Target, the toxin ribonuclease VapC: MTIYYLDTSAALKLLIEEDESEPLAQWLNQTVSHSPDSAGDIALCSSFLLSTELHCAARRRRELDEEAVATLLSGVELVDVSREHLLNAAGDSAGLRSADAIHLTVALDIRSDALLTYDREMRIAARRRGLGVVAPA
Starting binder, a 69-residue minibinder: MTEKEKKEFEVFKRQLKKGINLLFIFGKLIRAMSEEQFQELIKALEEKYGPGSEKFKNYKEELLEIRKQ

The site is mostly helical. The target offers a greasy groove, with L14, L15, A25, L28, V32, L44, A68 and L72, ringed by polar and acidic residues: E17, E22, N29, D65, E67 and T71. The starting binder lays three stretches against it. On its first helix, V11 packs against E67, Q15 sits on T71, and R14 and K18 form salt bridges with E67 and D65. At the following loop and second helix, I20, L22, F24, I25 and F26 cover the greasy surface. On the last helix, E62 hydrogen-bonds to N29 and I66 rests against H34.

Both the structures and the outcomes here are computed predictions at the interface, not measurements. Each mutant is compared with the baseline, meaning the best design so far.

The first mutant carries I20R, F26L and I66M. In the baseline, the binder's I20 packs against A68, F26 against T71, and I66 against H34. Given these three substitutions, the model would expect binding that is diminished, so the baseline stays. R20 does find partners: a salt bridge with D65, hydrogen bonds to the backbone of L15 and E63, and packing on L15 and A68. But L26 loses its hold on T71, and M66 moves to S33. The lost aromatic contact may outweigh the new charge pair, though the three changes are not separated.

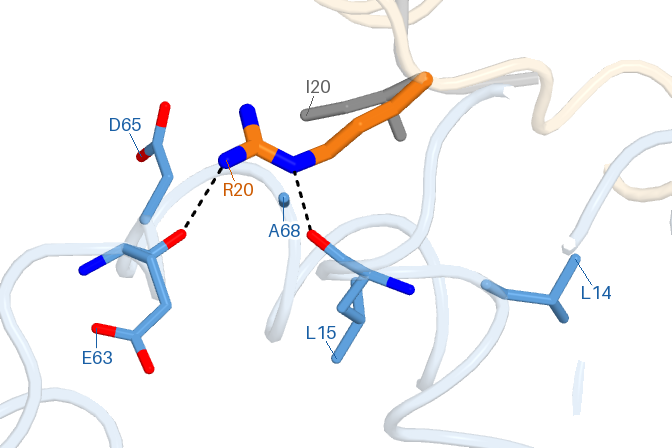
Close-up of I20R, old side chain gray and new one orange, with the target's L14, L15, E63, D65 and A68 in blue. Only one of the repeated predictions is pictured each time, with dashes for its possible hydrogen bonds; some don't hold up in repeat predictions, and the text doesn't count them.

Next come I20T, F24I and E62M. F24 is deeply engaged, packing on L28, N29, V32 and L44 while its backbone hydrogen-bonds to N29; I20 touches A68 and E62 hydrogen-bonds to N29. Binding is evaluated for the trio, which hurts it badly in the prediction. The baseline is kept. The model settles on no reliable placement, so there are no new contacts to read. One likely factor is that isoleucine is smaller than phenylalanine and lacks its flat ring.

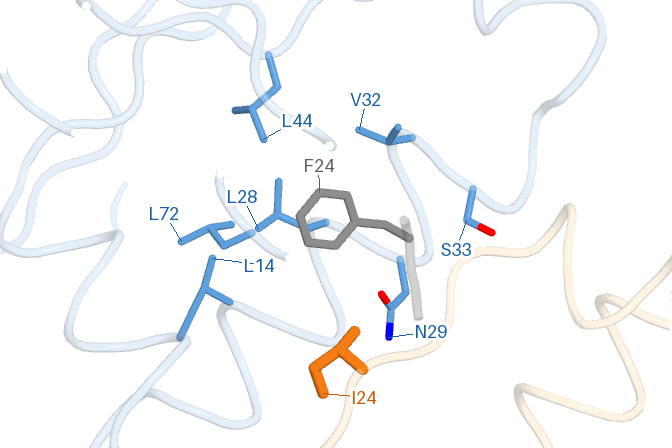
Close-up of F24I, laid onto the earlier design's pose, near the target's L28, N29, V32 and L44.

The next mutant has Q15F and N21Y. Q15 hydrogen-bonds to and packs on T71; N21 packs on A25. Provided both substitutions are present, the binder's predicted hold on the target loosens, and the baseline is unchanged. F15 now packs on L15, A68 and T71, while Y21 offers only a backbone hydrogen bond to N29. The pose shifts: K18 gives up its salt bridge with D65, I20 leaves A68 and L22 leaves T71. Those losses plausibly cost more than the new ring gains.

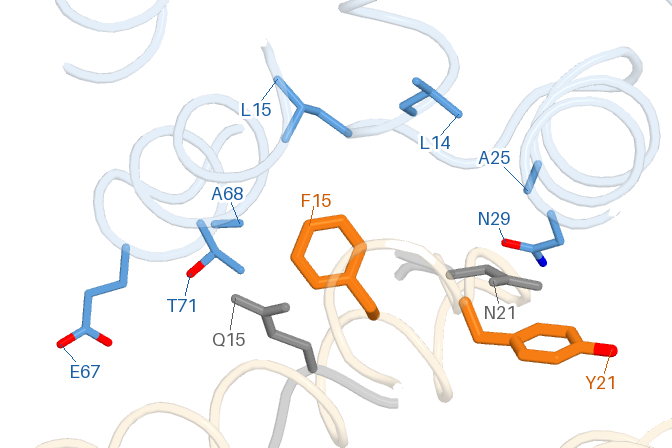
Close-up of Q15F and N21Y with the target's L15, A25, N29, A68 and T71.

Now K48R, Y59N and E62Q. K48 and Y59 make no lasting contact with the target, and E62 hydrogen-bonds to N29. Per the model, binding after these substitutions, relative to the baseline, moves neither up nor down, and they are not carried forward. Yet there are additions: R48 forms a salt bridge with E17, N59 hydrogen-bonds to E22, and Q62 keeps N29 while also packing on Q26. The contacts alone don't say why these bring no gain.

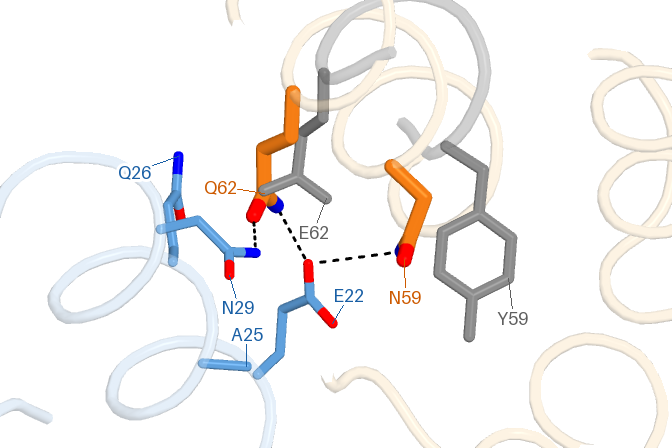
Close-up of E62Q and Y59N with the target's E22, A25, Q26 and N29.

The next mutant combines V11K, Q15F and N21Y. As before, V11 packs on E67, Q15 engages T71 and N21 packs on A25. Quick pass on the trio: it seems to help binding, by prediction, and it becomes the new baseline. K11 still packs on E67 and adds a hydrogen bond to T71. F15 packs on E67, A68 and T71, R14 now pairs with D65 as well as E67, and Y21 has no firm contact. The same Q15F and N21Y pair without V11K falls short of the starting design, so here K11 makes the difference. A positive charge probably suits the neighborhood of E67.

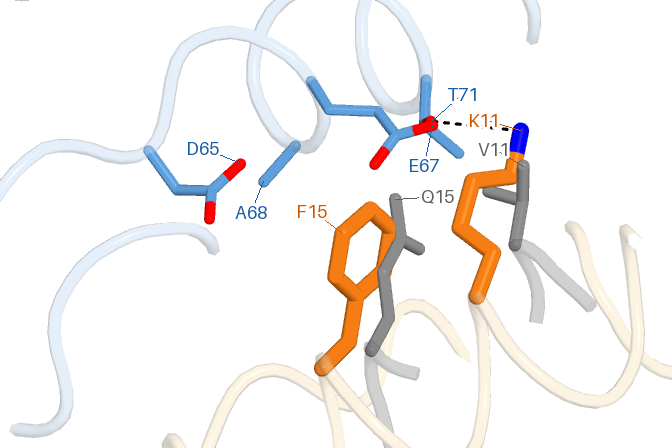
Close-up of Q15F and V11K with the target's D65, E67, A68 and T71.

On this baseline, try L23K and N58R. L23 packs on N29; N58 packs on and hydrogen-bonds to E22. Given both, the model would expect binding that is much diminished, and the baseline stands. No dependable pose emerges, so new contacts can't be described. Putting a charge in place of greasy L23 is a plausible cost, but the two changes are not separated.

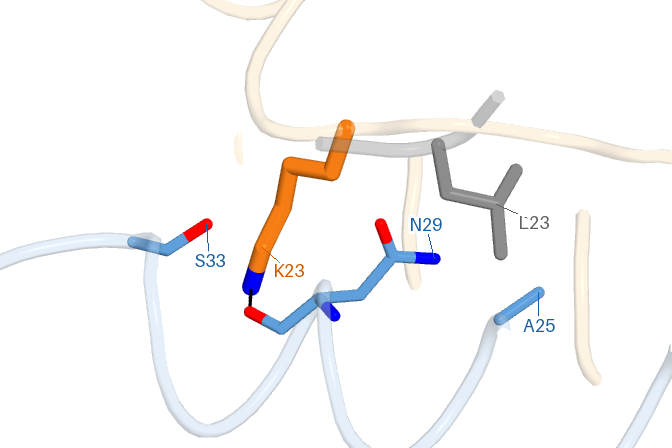
Close-up of L23K with the target's A25, N29 and S33.

Then R14Y, F24I and I66V. R14 holds salt bridges with D65 and E67, F24 packs on L28, V32, L44, L72 and G75, and I66 packs on N29. Binding is evaluated for the set, which the model says hurts it severely; the baseline remains. Again the placement is too uncertain to read. Tyrosine cannot replace arginine's positive charge, and isoleucine is smaller than phenylalanine, so either change could contribute.

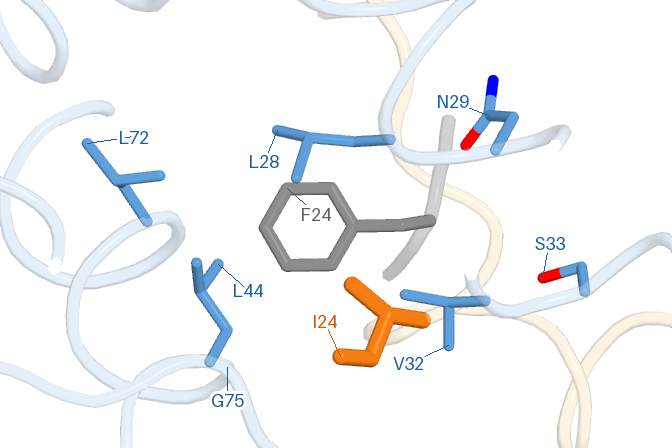
Close-up of F24I with the target's L28, V32, L44, L72 and G75.

G19H and P51K come next. G19, in the loop after the first helix, makes only marginal contact with E17, and P51 touches nothing. Provided G19H and P51K are present, the binder's hold on the target is predicted to tighten, and this mutant becomes the baseline. H19 hydrogen-bonds to D65 and packs on D65 and A68; K51 still touches nothing. As the pose shifts, Y21 comes to pack on L14 and E17 and hydrogen-bonds to E17. In exchange, K11 leaves E67 and R14 loses both salt bridges. Histidine likely helps by giving the loop a polar ring where glycine has no side chain.

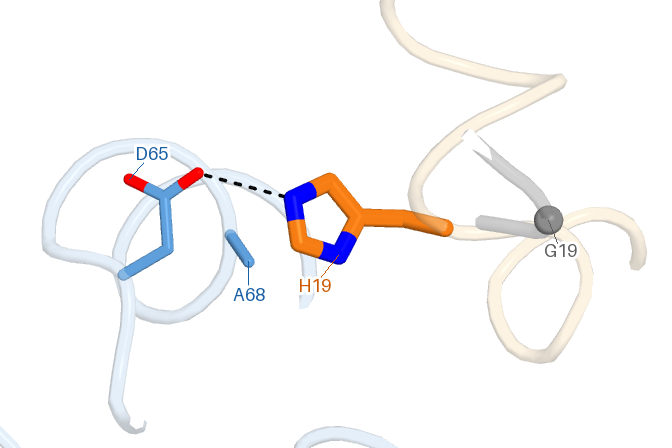
Close-up of G19H, the old binder laid onto the new pose, with the target's D65 and A68.

Consider L23A and E62Q. Both old residues meet N29: L23 by packing, E62 by packing and a hydrogen bond. Per the model, binding after this pair, relative to the baseline, moves sharply downward, so neither is kept. A23 touches nothing steadily, Q62 retains only its hydrogen bond, and the binder settles in a different pose. E62Q sits in a neutral mutant on the starting design, which hints, without proving, that the shortened side chain at 23 matters more.

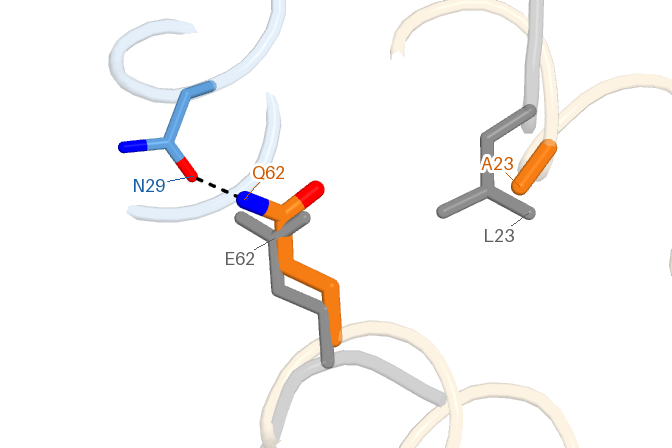
Close-up of E62Q and L23A, the old binder laid onto the new pose, with the target's N29.

The next mutant has F15D, G27A and Q69F. F15 packs on E67, A68 and T71, Q69 packs on H34, and G27 makes no firm contact. Quick pass on the three: they seem to hurt predicted binding badly, and the baseline holds. The model finds no trustworthy pose. An acidic D15 facing the target's acidic E67 is a likely problem, though not an isolated one.

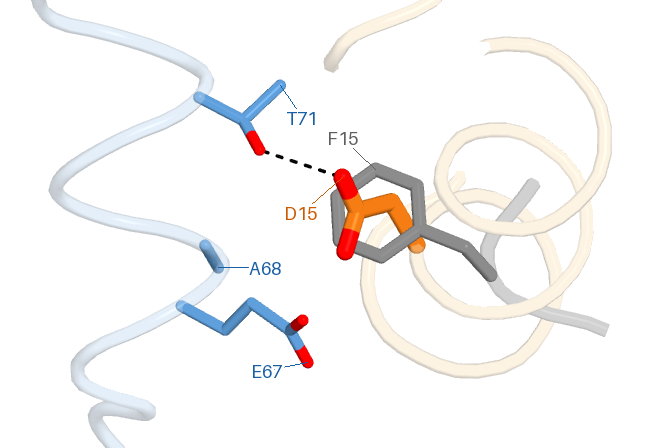
Close-up of F15D with the target's E67, A68 and T71.

Now H19G, Q37D and K68N. H19 hydrogen-bonds to D65 and packs on D65 and A68; Q37 and K68 touch nothing. Given these, the model would expect binding that is diminished, and the baseline keeps H19. G19 merely grazes E17, and D37 and N68 remain without contacts. The pose shifts, and Y21 lets go of L14 and E17, while K11 returns to E67 and R14 regains salt bridges with D65 and E67. Those recovered charge contacts apparently don't compensate.

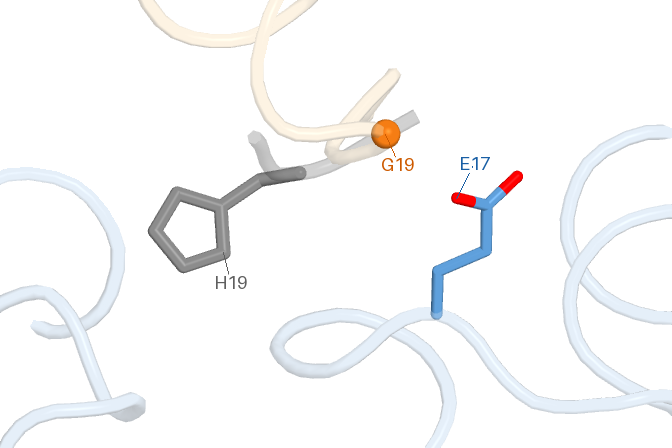
Close-up of H19G, the old binder laid onto the new pose, with the target's E17.

H19G returns, now with K48R and E62Q. H19 has the D65 and A68 contacts just described, K48 has none, and E62 packs on and hydrogen-bonds to N29. Binding is evaluated for this set, which hurts it in the prediction; the baseline stays. R48 gains a salt bridge with E17, but Q62 turns from N29 to Q26, packing there and hydrogen-bonding to its backbone. Y21 again loses L14 and E17. The new salt bridge seems unable to cover what is lost.

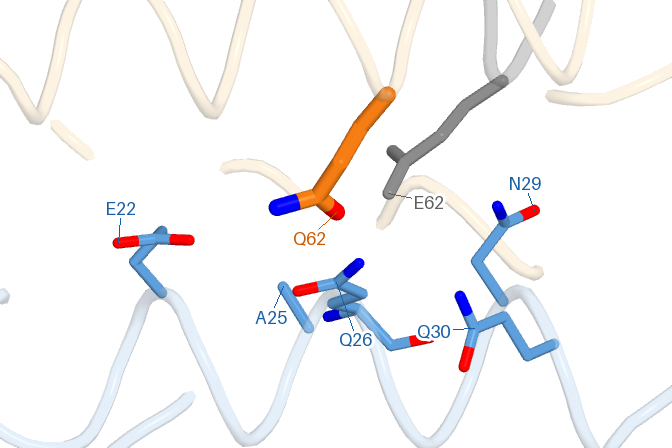
Close-up of E62Q with the target's E22, A25, Q26, N29 and Q30.

Next, Y21T, L23S and R31P. Y21 packs on L14, E17, S21, E22 and A25 and hydrogen-bonds to E17; L23 packs on N29; R31 hydrogen-bonds to the backbone of S33. Provided all three are present, the binder's predicted hold on the target loosens, and none is adopted. T21 keeps L14, S21 and A25 and hydrogen-bonds to the backbone of L14, but no longer reaches E17 or E22. S23 hydrogen-bonds to N29, and P31 touches nothing. Threonine's smaller size probably explains the narrower reach at 21, but the share of each change is unknown.

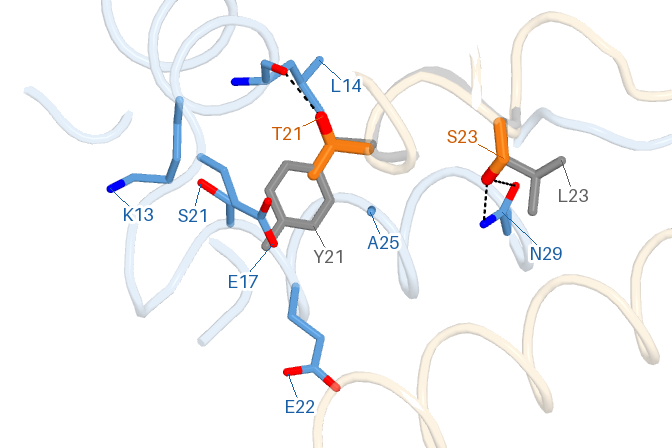
Close-up of Y21T and L23S with the target's L14, E17, S21, E22, A25 and N29.

F15L, Y21E and L22F follow. F15 and Y21 hold their usual partners, and L22 packs on L15, A68, T71 and L72. Per the model, binding after these substitutions, relative to the baseline, moves far downward, so the baseline stands. L15 keeps only E67, E21 hardly meets L14 and A25, and H19 loses D65. F22 even adds L14 to its contacts, which evidently isn't enough. A negative charge at 21, close to the target's E17 and E22, is a likely liability.

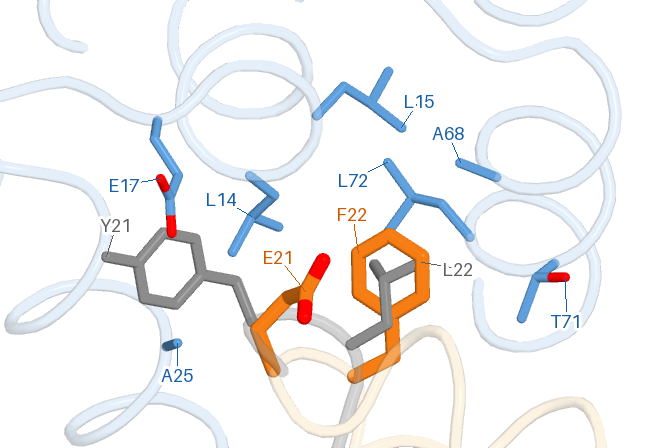
Close-up of L22F and Y21E with the target's L14, L15, E17, A25, A68, T71 and L72.

Then L23A and I25A. L23 packs on N29 and I25 on G75. Quick pass on the pair: it seems to hurt binding greatly, by prediction, and the baseline is retained. The pose shifts. A25 now packs on the target's A25 and L28, and its backbone hydrogen-bonds to N29 and S33, yet K18 loses its salt bridge with D65, Y21 leaves L14 and L22 leaves L15. Two smaller side chains probably leave the second helix poorly anchored.

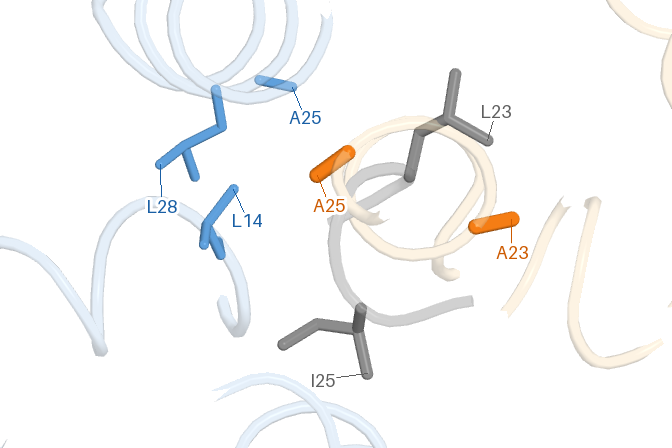
Close-up of I25A and L23A, the old binder laid onto the new pose, with the target's L14, A25 and L28.

I25A appears again, this time with F15L. F15 packs on E67, A68 and T71, I25 on G75. Given both, the model would expect binding that is much diminished, and the baseline is untouched. No reliable pose results. Both changes remove bulk, and leucine also lacks the aromatic ring, so a loss of packing is a fair guess.

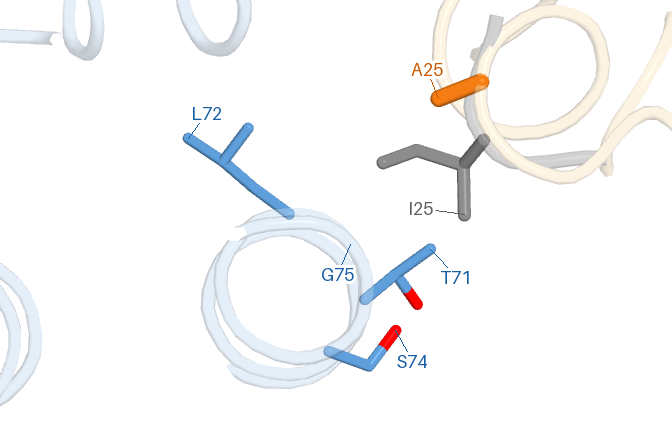
Close-up of I25A, laid onto the earlier design's pose, with the target's T71, L72, S74 and G75.

The last mutant carries I25K and E62Q. I25 packs on G75, and E62 packs on and hydrogen-bonds to N29. Binding is evaluated for the pair, which hurts it in the prediction, so the baseline survives. K25 packs on T71 and G75 and hydrogen-bonds to S74; Q62 keeps its hydrogen bond to N29 and packs on Q26. These contacts look richer than before, and they don't explain the loss.

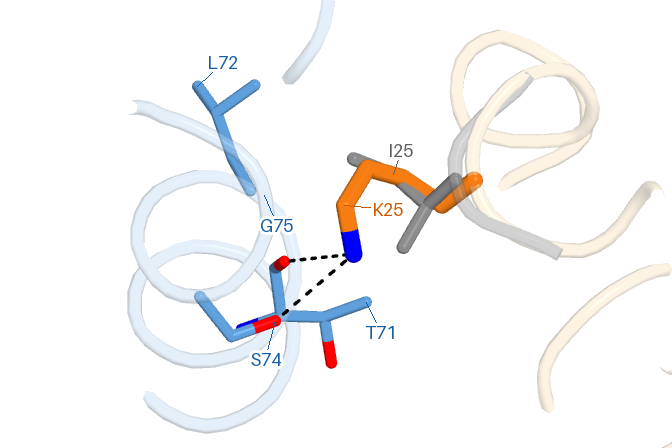
Close-up of I25K with the target's T71, L72, S74 and G75.

The best design is therefore the G19H and P51K mutant, which also carries V11K, Q15F and N21Y. It is predicted to bind far better than the starting design, with a confidently modelled interface.

Final binder: MTEKEKKEFEKFKRFLKKHIYLLFIFGKLIRAMSEEQFQELIKALEEKYGKGSEKFKNYKEELLEIRKQ

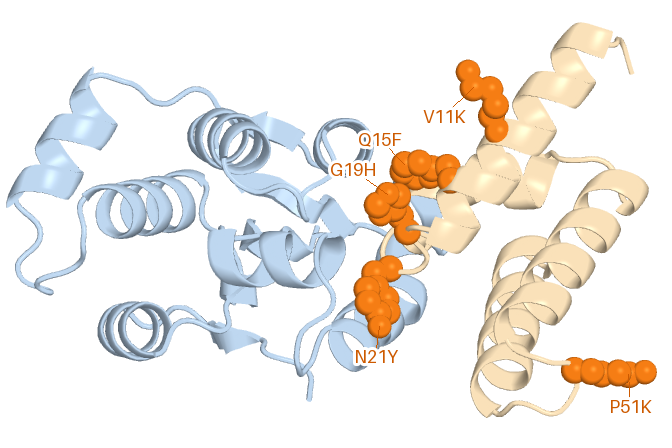
The whole final complex, target pale blue and binder pale orange, with the side chains that differ from the start as orange spheres.

What does this target want from a binder? The predictions favor a greasy, partly aromatic core edged with well-placed polar groups. At 15, phenylalanine over E67, A68 and T71 is favored; mutants with leucine or aspartate there all fall far behind. At 24, keep phenylalanine in the pocket around L28, V32 and L44, since both mutants with isoleucine lose heavily. Leucine at 23 and isoleucine at 25 also look worth keeping: every mutant that makes them small, polar or charged loses, though always alongside other changes.

Around the rim, the target's acidic residues favor positive or hydrogen-bonding partners. K18 pairs with D65, and H19 meets D65 and A68; both mutants that return 19 to glycine lose ground. Tyrosine at 21 reaches E17 and E22, where threonine covers less and glutamate brings the wrong charge. Lysine at 11 has the cleanest support, although its direct contacts fade in the final pose. At 62, glutamate serves N29 well; glutamine is tolerated in one mutant, and its part in the others is unresolved.

Avoid acidic side chains facing E17, E22 or E67, and avoid trimming the second helix. Be wary, too, of counting new contacts as progress: several mutants gain salt bridges or hydrogen bonds and are still predicted to bind no better, or worse.